The target is a DUF6957 domain-containing protein from Pseudomonas.

Target sequence: MNLAGLVELLSGGERLPGCELAHSDAVALVGFYFPGRAYCLVADWTVVDIAVSPRQLKAVVRRGVTPTLVNALCVIHDSKGRFPRGHWVRTSLGVSFTHDCLFETKNTVYVLMGPGRRVRTDLDVAQSLY

Starting antibody Fv, numbered sequentially along each chain: VH: QVQLQESGPGLVKPSETLSLTCTVSGFPVSNYNLHWVRQAPGKGLEWLGVINYVAQTLYNTPFTSRLTISVDTSKNQFSLKLSSVTAADTAVYYCAREDSEALGHWGQGTLVTVSS VL: EIVLTQSPDFQSVTPKEKVTITCRASQSVGYSLHWYQQKPDQSPKLLIKHATELESGIPSRFSGSGSGTDFTLTINSLEAEDAATYYCQQSKKLLQTFGQGTKLEIK

Modelled complex:
């Protein structure tokens, strides 16, 4: 186990501002930029960039995604009622990340509420968490 | 290869409607958020509004009663109409495509003069 | 509405100098701030997106820094072709805004 990588994943990384809007304005934002899409407001989030080989990178790009996901400790509101308030989520790989807070996956746009973190980690460290 | 080009009359009379078309190539209008921006002579850039890929619009506050942005997917164009114009609406009008939040591609601009 | 205030409004500059232009937002915009260059009689051109990300094809003498409310565009060894007006723009809120512009002229 890479203890330094685990410490970085759990507590380190770059601070990001996330969505600094009120919840109703955040819903308006995601509704305009991703009309008709399922969305989920989350708090206490970390954007995780997974270090991958050039071959692995080509594979994820071919799938239309990036080697990036979000861990969030607190669901605030899921537009489809799939995740109750207060539950945690680990997203699938992201398609895009815009407006400091709109993390798009193929099925859901996650709205990252309030400040959070962005970390880079090895694949084996990311897999050891879940 | 991505191009945007504004077209329309260069002179509009007061109280009439200013009407412009942005013809695009290299991408389908239905896949992007598309913006109108204007610049009065000697002044700064003024954001007018945006149309998203499902034809919903959002306008800058002073223009909400006079501005219409629309899209024609069959012609690969989007357009601007500004009603009840005055001399204050004299400006160079730009169309632009949004790329990752920023306006990455711009038309060349077209001057519209409002004069009797 | 988020107001963006640039400083200075105008600056007379000498080639090879380091030039700094600032943009201050009336409320936090995070990293959702972008910089544009507009040369006389031309369309604006994107230089920097997301406060710090240099757009493809833009010379490395241009850089952006800051987050939240205070942002800086730096030209690190000015060239004569950099004489232009520079604008910041925020996309944090749906209603987008531009700064008033900063004009750079060659002495």
């Amino acid at each position: 186990m890479n203890l330094a990588g685990l410490v970085e994943l759990l507590s380190g990384g770059e601070r990001l501002p996330g969505c600094e809007l009120a919840h109703s304005d955040a819903v308006a934002l995601v509704g305009f930029y991703f009309p008709g899409r399922a969305y989920c407001l989350v708090a206490d989030w970390t954007v995780v960039d997974i270090a991958v080989s050039p071959r692995q990178l080509k594979a994820v790009v071919r799938r239309g995604v990036t080697p990036t996901l979000v861990n969030a400790l607190c669901v605030i509101h899921d537009s489809k009622g799939r995740f109750p308030r207060g539950h945690w989520v680990r997203t699938s790989l992201g398609v895009s990340f815009t407006h400091d807070c709109l993390f798009e996956t193929k099925n859901t746009v996650y709205v990252l509420m309030g400040p959070g973190r962005r970390v880079r980690t090895d694949l084996d460290v990311a897999q050891s968490l879940y | 290869q991505v191009q945007l080009q504004e077209s329309g009359p260069g002179l509009v009379k007061p109280s009439e409607t200013l009407s412009l078309t942005c013809t695009v190539s290299g991408f389908p209008v239905s896949n992007y958020n598309l913006h109108w921006v204007r610049q009065a002579p000697g002044k700064g850039l003024e954001w007018l509004g945006v149309i998203n890929y499902v034809a919903q619009t959002l306008y800058n506050t002073p223009f909400t009663s006079r501005l219409t942005i629309s899209v024609d997917t069959s012609k690969n164009q989007f357009s601007l109409k500004l009603s009840s114009v005055t001399a204050a609406d004299t400006a160079v009008y730009y169309c632009a495509r949004e790329d990752s939040e920023a306006l990455g591609h711009w038309g060349q601009g077209t001057l519209v003069t409002v004069s009797s | 509405e988020i107001v963006l205030t640039q400083s200075p409004d105008f600056q007379s500059v000498t080639p090879k100098e380091k030039v700094t232009i600032t943009c201050r937002a009336s409320q936090s915009v995070g990293y959702s701030l972008h910089w544009y260059q507009q040369k006389p009689d031309q369309s604006p051109k994107l230089l920097i997106k997301h406060a710090t990300e240099l757009e493809s094809g833009i010379p490395s003498r241009f850089s952006g820094s800051g987050s939240g409310t205070d942002f800086t565009l730096t030209i690190n060894s000015l060239e004569a072709e950099d004489a232009a007006t520079y604008y910041c723009q925020q996309s944090k809120k749906l209603l987008q805004t531009f700064g008033q512009g900063t004009k750079l002229e060659i002495k």

All structures and binding effects described here are computed predictions, and none is an experimental measurement.

## Light-chain Ser28

Mutating light-chain serine 28 to tyrosine is predicted to weaken binding. In CDR-L1, the serine hydrogen-bonds to target Glu20, whereas the tyrosine lies against target Pro17. Light-chain Tyr31 loses its own contact with Pro17, and light-chain Ser32 its hydrogen bonds to target Asp100, suggesting that the large ring unsettles its neighbours.

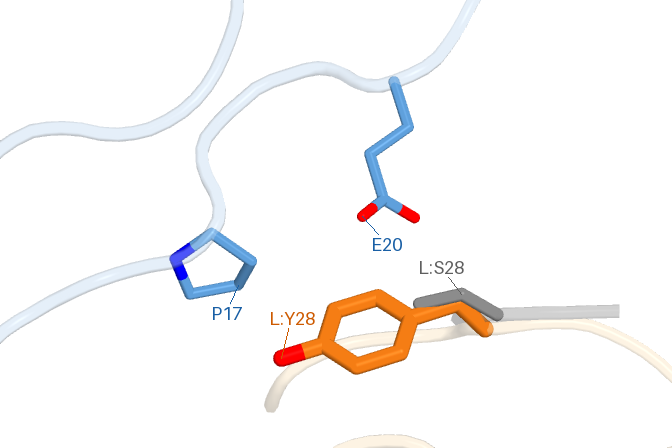
Light-chain serine 28 to tyrosine, with the old side chain in gray, the new one in orange, and target Pro17 and Glu20 in blue. Dashes in these pictures mark polar contacts in a single prediction; a bond that most other predictions lack is treated as absent in the text.

## Heavy-chain Gln56

A candidate changing heavy-chain glutamine 56 to isoleucine ranks worse than the starting design. This CDR-H2 glutamine only grazes target Gly31, Phe32 and Pro35, and the mutant cannot be placed reliably on the target. Such faint contacts do not explain the decline.

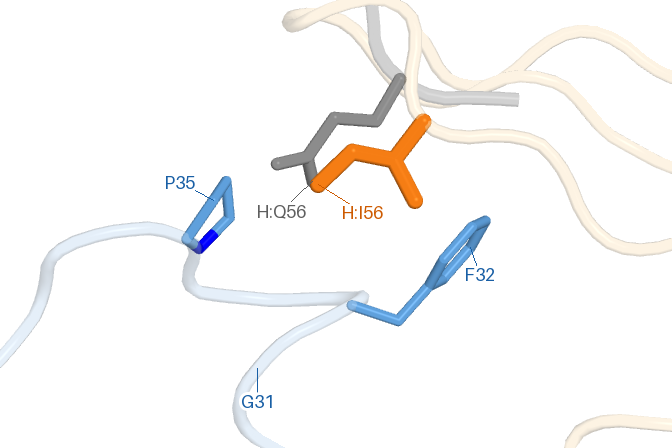
Heavy-chain glutamine 56 to isoleucine, with target Gly31, Phe32 and Pro35.

## Heavy-chain Asn52: valine

Changing heavy-chain asparagine 52 to valine is predicted to weaken binding greatly. The asparagine, in CDR-H2, rests against target Phe32 and hydrogen-bonds to its backbone. Valine has no polar group to make that bond, a plausible cause of the loss, although the mutant's binding mode is too uncertain to interpret.

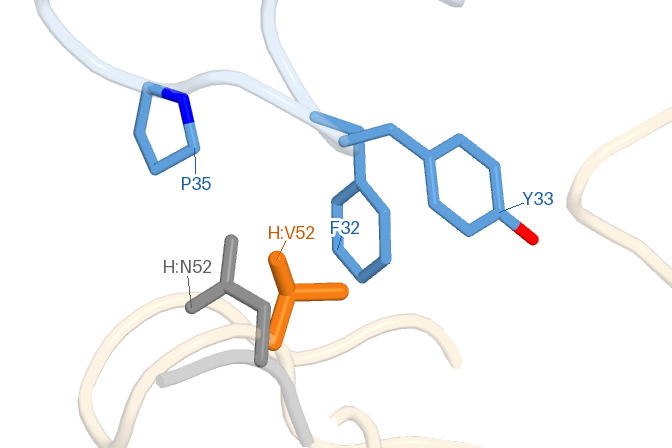
Heavy-chain asparagine 52 to valine, overlaid on the earlier pose with target Phe32, Tyr33 and Pro35.

## Heavy-chain Asn52: phenylalanine

The mutation of heavy-chain asparagine 52 to phenylalanine also ranks far worse than the start. An aromatic ring could in principle stack with target Phe32, but no dependable pose emerges. Since hydrophobic residues of very different sizes both fare badly, the position probably depends on the hydrogen-bonding amide.

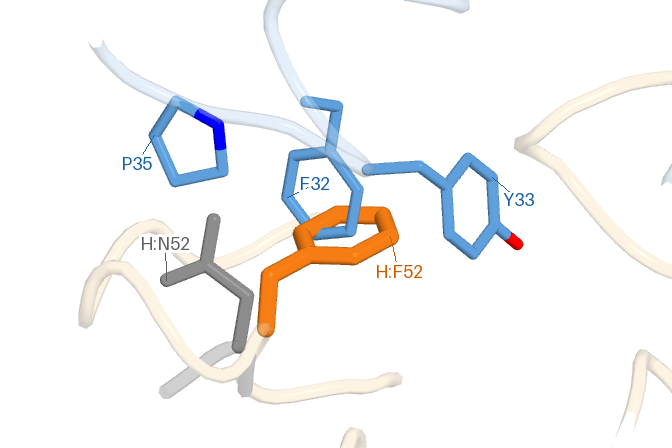
Heavy-chain asparagine 52 to phenylalanine, overlaid on the earlier pose with target Phe32, Tyr33 and Pro35.

## Light-chain Ser91

A candidate taking light-chain serine 91 to histidine underperforms the start by a wide margin in silico. The serine, in CDR-L3, makes only glancing contact with target His99, and the histidine variant has no well-defined pose. There may be too little room here for a ring.

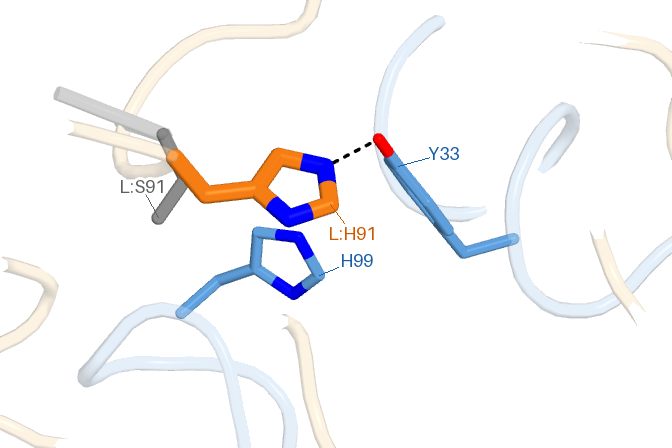
Light-chain serine 91 to histidine, with target Tyr33 and His99.

## Heavy-chain Leu58

Mutating heavy-chain leucine 58 to valine is predicted to strengthen binding greatly. Either side chain at this CDR-H2 position sits against target Phe32, and the new contacts arise elsewhere. Heavy-chain Gln56 now closes on Phe32, heavy-chain Glu98 hydrogen-bonds to target Tyr33, and light-chain Lys92 meets target Leu21.

Valine is one carbon smaller, and may preserve the hydrophobic contact while letting both chains settle more closely on the target. This candidate becomes the best design so far.

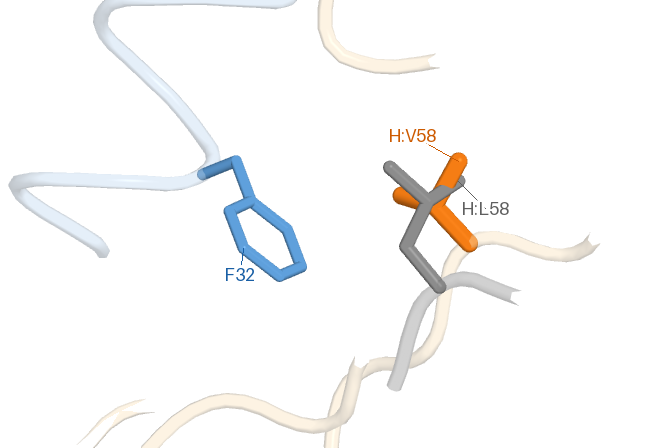
Heavy-chain leucine 58 to valine, with target Phe32.

## Light-chain Lys92: aspartate

With heavy-chain Val58 in place, changing light-chain lysine 92 to aspartate ranks worse. The CDR-L3 lysine hydrogen-bonds to the target backbone at Gly18 and His99, lies along Leu21 and forms a salt bridge with Asp100. Aspartate instead brings a negative charge close to Asp100, which probably repels it.

Light-chain Tyr31 gains a hydrogen bond to target Glu14, but heavy-chain Glu98 loses its hold on target Tyr33, and light-chain Ser28 its bond to target Glu20.

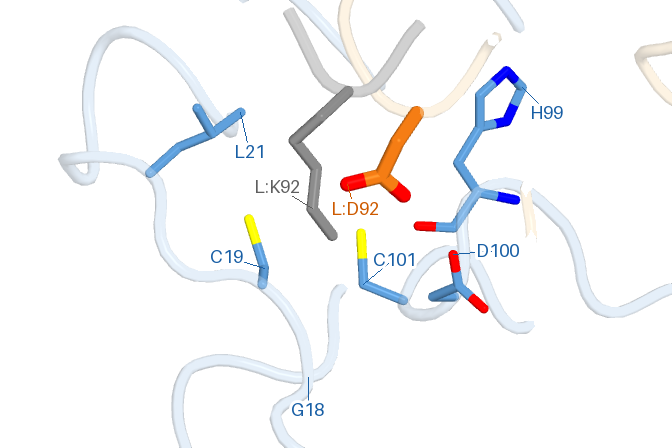
Light-chain lysine 92 to aspartate, with target Gly18, Cys19, Leu21, His99, Asp100 and Cys101.

## Heavy-chain Tyr53: leucine

Heavy-chain tyrosine 53 to leucine underperforms the best design so far in silico. The CDR-H2 tyrosine leans on target Pro35, a common pairing for aromatic rings, while leucine keeps no consistent contact with the target. Light-chain Lys92 also loses its hydrogen bond to the backbone of target His99.

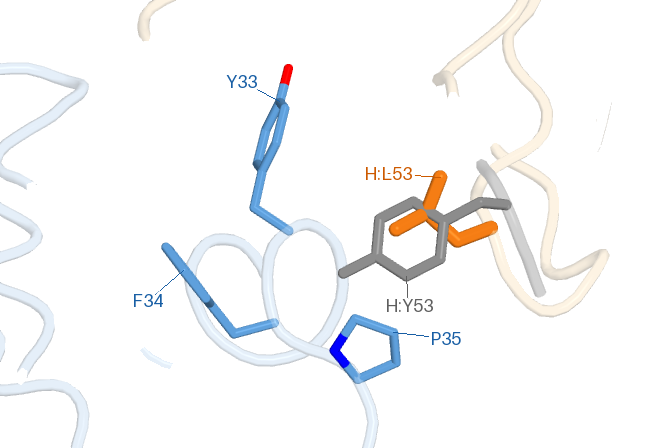
Heavy-chain tyrosine 53 to leucine, with target Tyr33, Phe34 and Pro35.

## Heavy-chain Tyr53: serine

Changing heavy-chain tyrosine 53 to serine leaves predicted binding about the same. Serine scarcely reaches target Pro35, and the bond from light-chain Lys92 to target His99 again disappears. The ring therefore seems dispensable, and these shared losses cannot explain why leucine fares worse. Perhaps a polar group suits this site better than a purely hydrophobic one left without a partner.

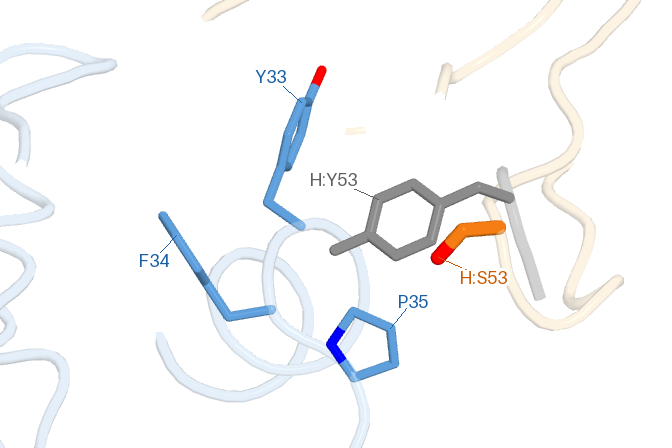
Heavy-chain tyrosine 53 to serine, with target Tyr33, Phe34 and Pro35.

## Light-chain Lys93

A candidate changing light-chain lysine 93 to alanine ranks better. In the best design so far, this CDR-L3 lysine contacts target Leu21 and Asp25, forming a salt bridge with the latter, whereas alanine merely brushes Leu21.

The contacts do not account for the gain. One possibility is that the salt bridge fails to repay the cost of immobilising a flexible lysine and drawing it out of water. Light-chain Ala93 is carried forward with heavy-chain Val58.

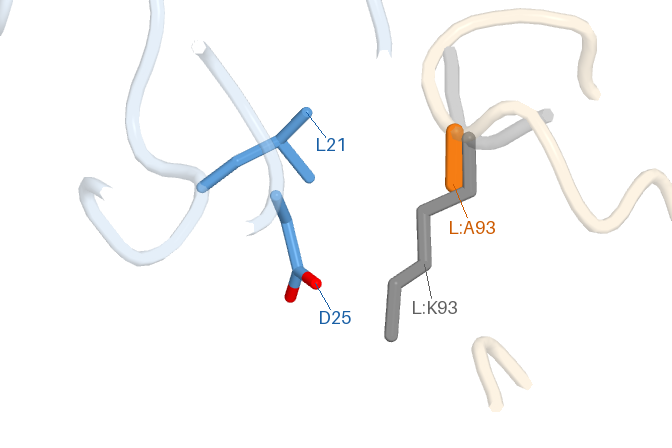
Light-chain lysine 93 to alanine, with target Leu21 and Asp25.

## Heavy-chain Glu101

Mutating heavy-chain glutamate 101 to serine is predicted to weaken binding. The CDR-H3 glutamate lies against target His99 and hydrogen-bonds to its backbone. Serine stays in contact but bonds to the histidine side chain, and light-chain Gln96 gains a bond to target Tyr33. These bonds apparently do not compensate for losing the reach or charge of glutamate.

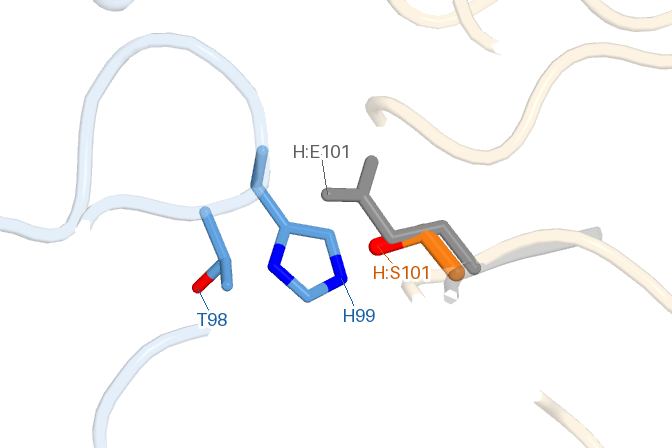
Heavy-chain glutamate 101 to serine, with target Thr98 and His99.

## Light-chain Ser32

Light-chain serine 32 to valine outperforms the best design so far in silico. The CDR-L1 serine hydrogen-bonds to target Asp100, while valine fits against both His99 and Asp100. Even polar residues offer surfaces for close packing, and filling this space may be worth more than a bond that water could also supply. The valine joins the two mutations already retained.

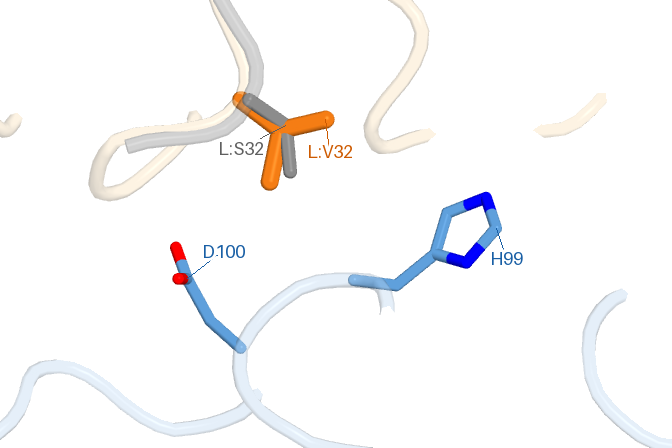
Light-chain serine 32 to valine, with target His99 and Asp100.

## Heavy-chain Asn52: valine in a new background

Applied to this triple mutant, heavy-chain asparagine 52 to valine again ranks far worse. The asparagine still touches target Phe32 and bonds to its backbone, and with valine the placement of the antibody is once more uncertain. The gains elsewhere do not seem to reduce the need for this amide.

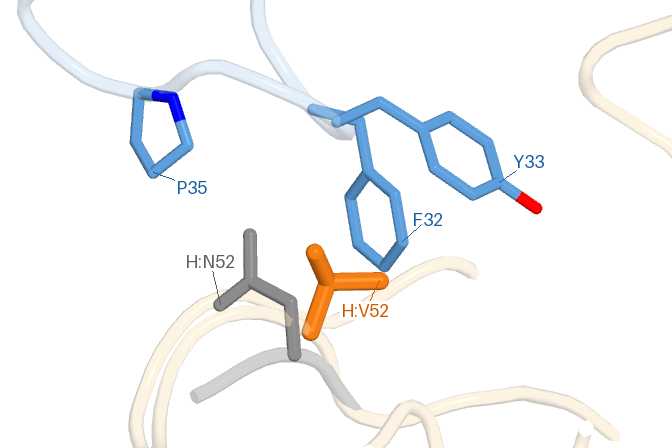
Heavy-chain asparagine 52 to valine, superimposed on the earlier pose with target Phe32, Tyr33 and Pro35.

## Light-chain Lys92: histidine

Changing light-chain lysine 92 to histidine is predicted to weaken binding sharply. At this stage the lysine hydrogen-bonds to the target backbone at Gly18 and His99 and runs alongside Cys19 and Leu21. Histidine keeps only the Leu21 contact, and its rigid, polar ring may fit poorly in a space occupied by a flexible chain.

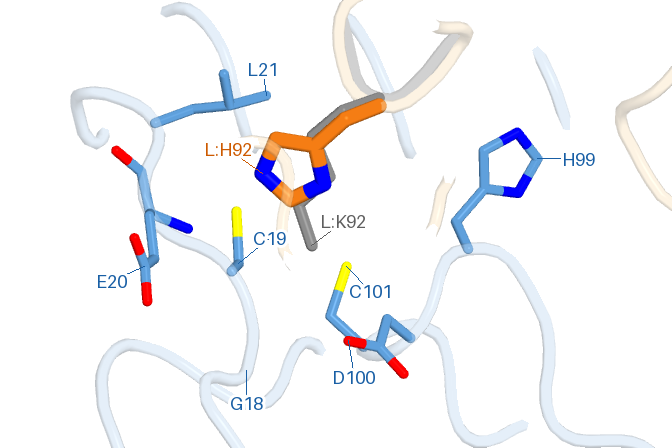
Light-chain lysine 92 to histidine, with target Gly18, Cys19, Glu20, Leu21, His99, Asp100 and Cys101.

## Light-chain Lys92: leucine

A candidate taking light-chain lysine 92 to leucine ranks about level with the best design so far. Like histidine, leucine retains only the contact with target Leu21. In addition, light-chain Ser28 loses its bond to target Glu20, and light-chain Val32 its contact with target Asp100.

Loss of the lysine's hydrogen bonds therefore cannot alone explain the histidine result. Leucine may mimic the aliphatic stem of lysine, as neither histidine nor aspartate can. The lysine is kept.

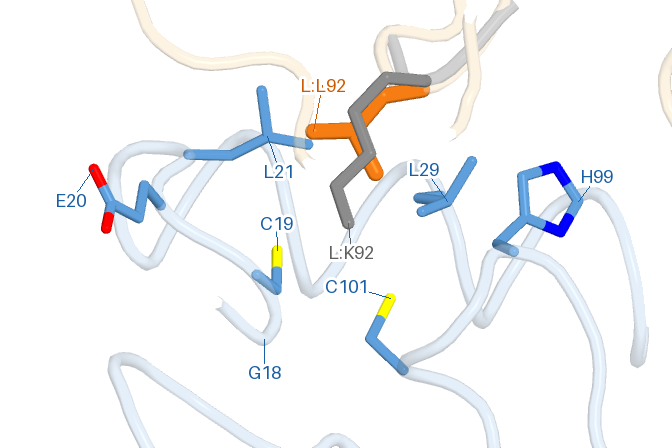
Light-chain lysine 92 to leucine, with target Gly18, Cys19, Glu20, Leu21, Leu29, His99 and Cys101.

## Light-chain Tyr31

Mutating light-chain tyrosine 31 to serine makes little difference in silico. The CDR-L1 tyrosine rests on target Pro17 and Asp100, and its backbone hydrogen-bonds to Asp100. Serine preserves that bond and adds another to Asp100 through its hydroxyl, which may offset the missing ring. The mutation is not adopted.

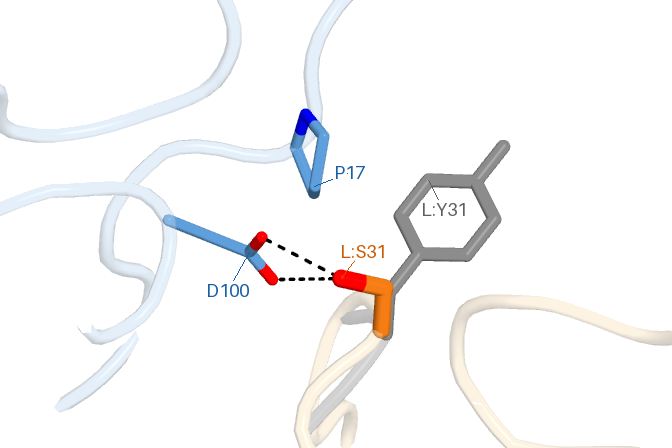
Light-chain tyrosine 31 to serine, with target Pro17 and Asp100.

## Light-chain Gln96

Changing light-chain glutamine 96 to histidine leaves the ranking essentially unchanged. Both residues at this CDR-L3 position make only marginal contact with target Tyr33. Light-chain Lys92 loses its contact with target Leu21 at no evident cost, and the glutamine stays.

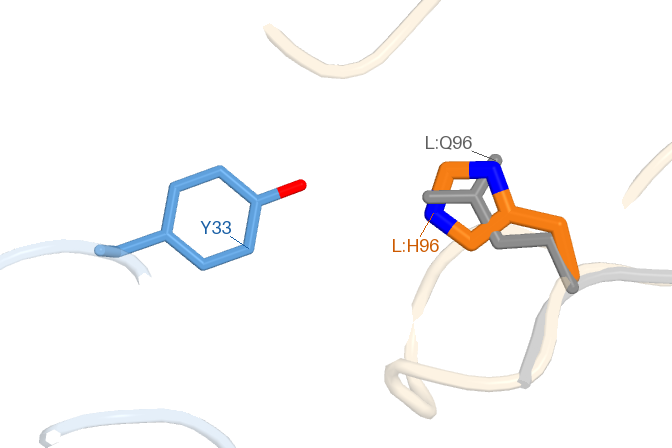
Light-chain glutamine 96 to histidine, with target Tyr33.

## The resulting design

The best design overall combines heavy-chain leucine 58 to valine, light-chain lysine 93 to alanine and light-chain serine 32 to valine. It ranks far better than the start, and its interface is predicted with confidence.

Final sequence: VH: QVQLQESGPGLVKPSETLSLTCTVSGFPVSNYNLHWVRQAPGKGLEWLGVINYVAQTVYNTPFTSRLTISVDTSKNQFSLKLSSVTAADTAVYYCAREDSEALGHWGQGTLVTVSS VL: EIVLTQSPDFQSVTPKEKVTITCRASQSVGYVLHWYQQKPDQSPKLLIKHATELESGIPSRFSGSGSGTDFTLTINSLEAEDAATYYCQQSKALLQTFGQGTKLEIK

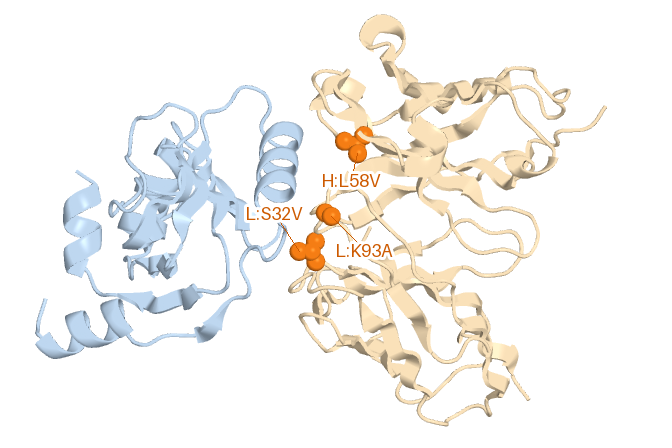
The final complex, with the target in pale blue, the antibody in pale orange and the side chains that differ from the start as orange spheres.

## What the target favors

The predictions favor a binder that surrounds the target helix bearing Phe32 and Tyr33. Heavy-chain Val50, Asn52, Gln56 and Val58 gather around Phe32, heavy-chain Glu98 bonds to Tyr33, and light-chain Leu94 spans both rings along with target Ala28 and Leu29. Among the positions varied, the clearest preferences are for asparagine at heavy-chain 52 and a compact hydrophobic residue at heavy-chain 58.

Around target His99, Asp100 and the loop from Pro17 to Leu21, the predictions prefer glutamate at heavy-chain 101. On the light chain they favor serine at 28 and 91, valine at 32, alanine at 93, and the aliphatic length of lysine or leucine at 92. Serine can stand in for tyrosine at heavy-chain 53 or light-chain 31, as can histidine for glutamine at light-chain 96.

The predictions argue against hydrophobic replacements at heavy-chain 52, 53 and 56, rings at light-chain 28, 91 and 92, and a negative charge at light-chain 92 beside target Asp100. Overall they appear to reward close fit, with small nonpolar side chains sometimes preferred even at the price of a hydrogen bond or salt bridge.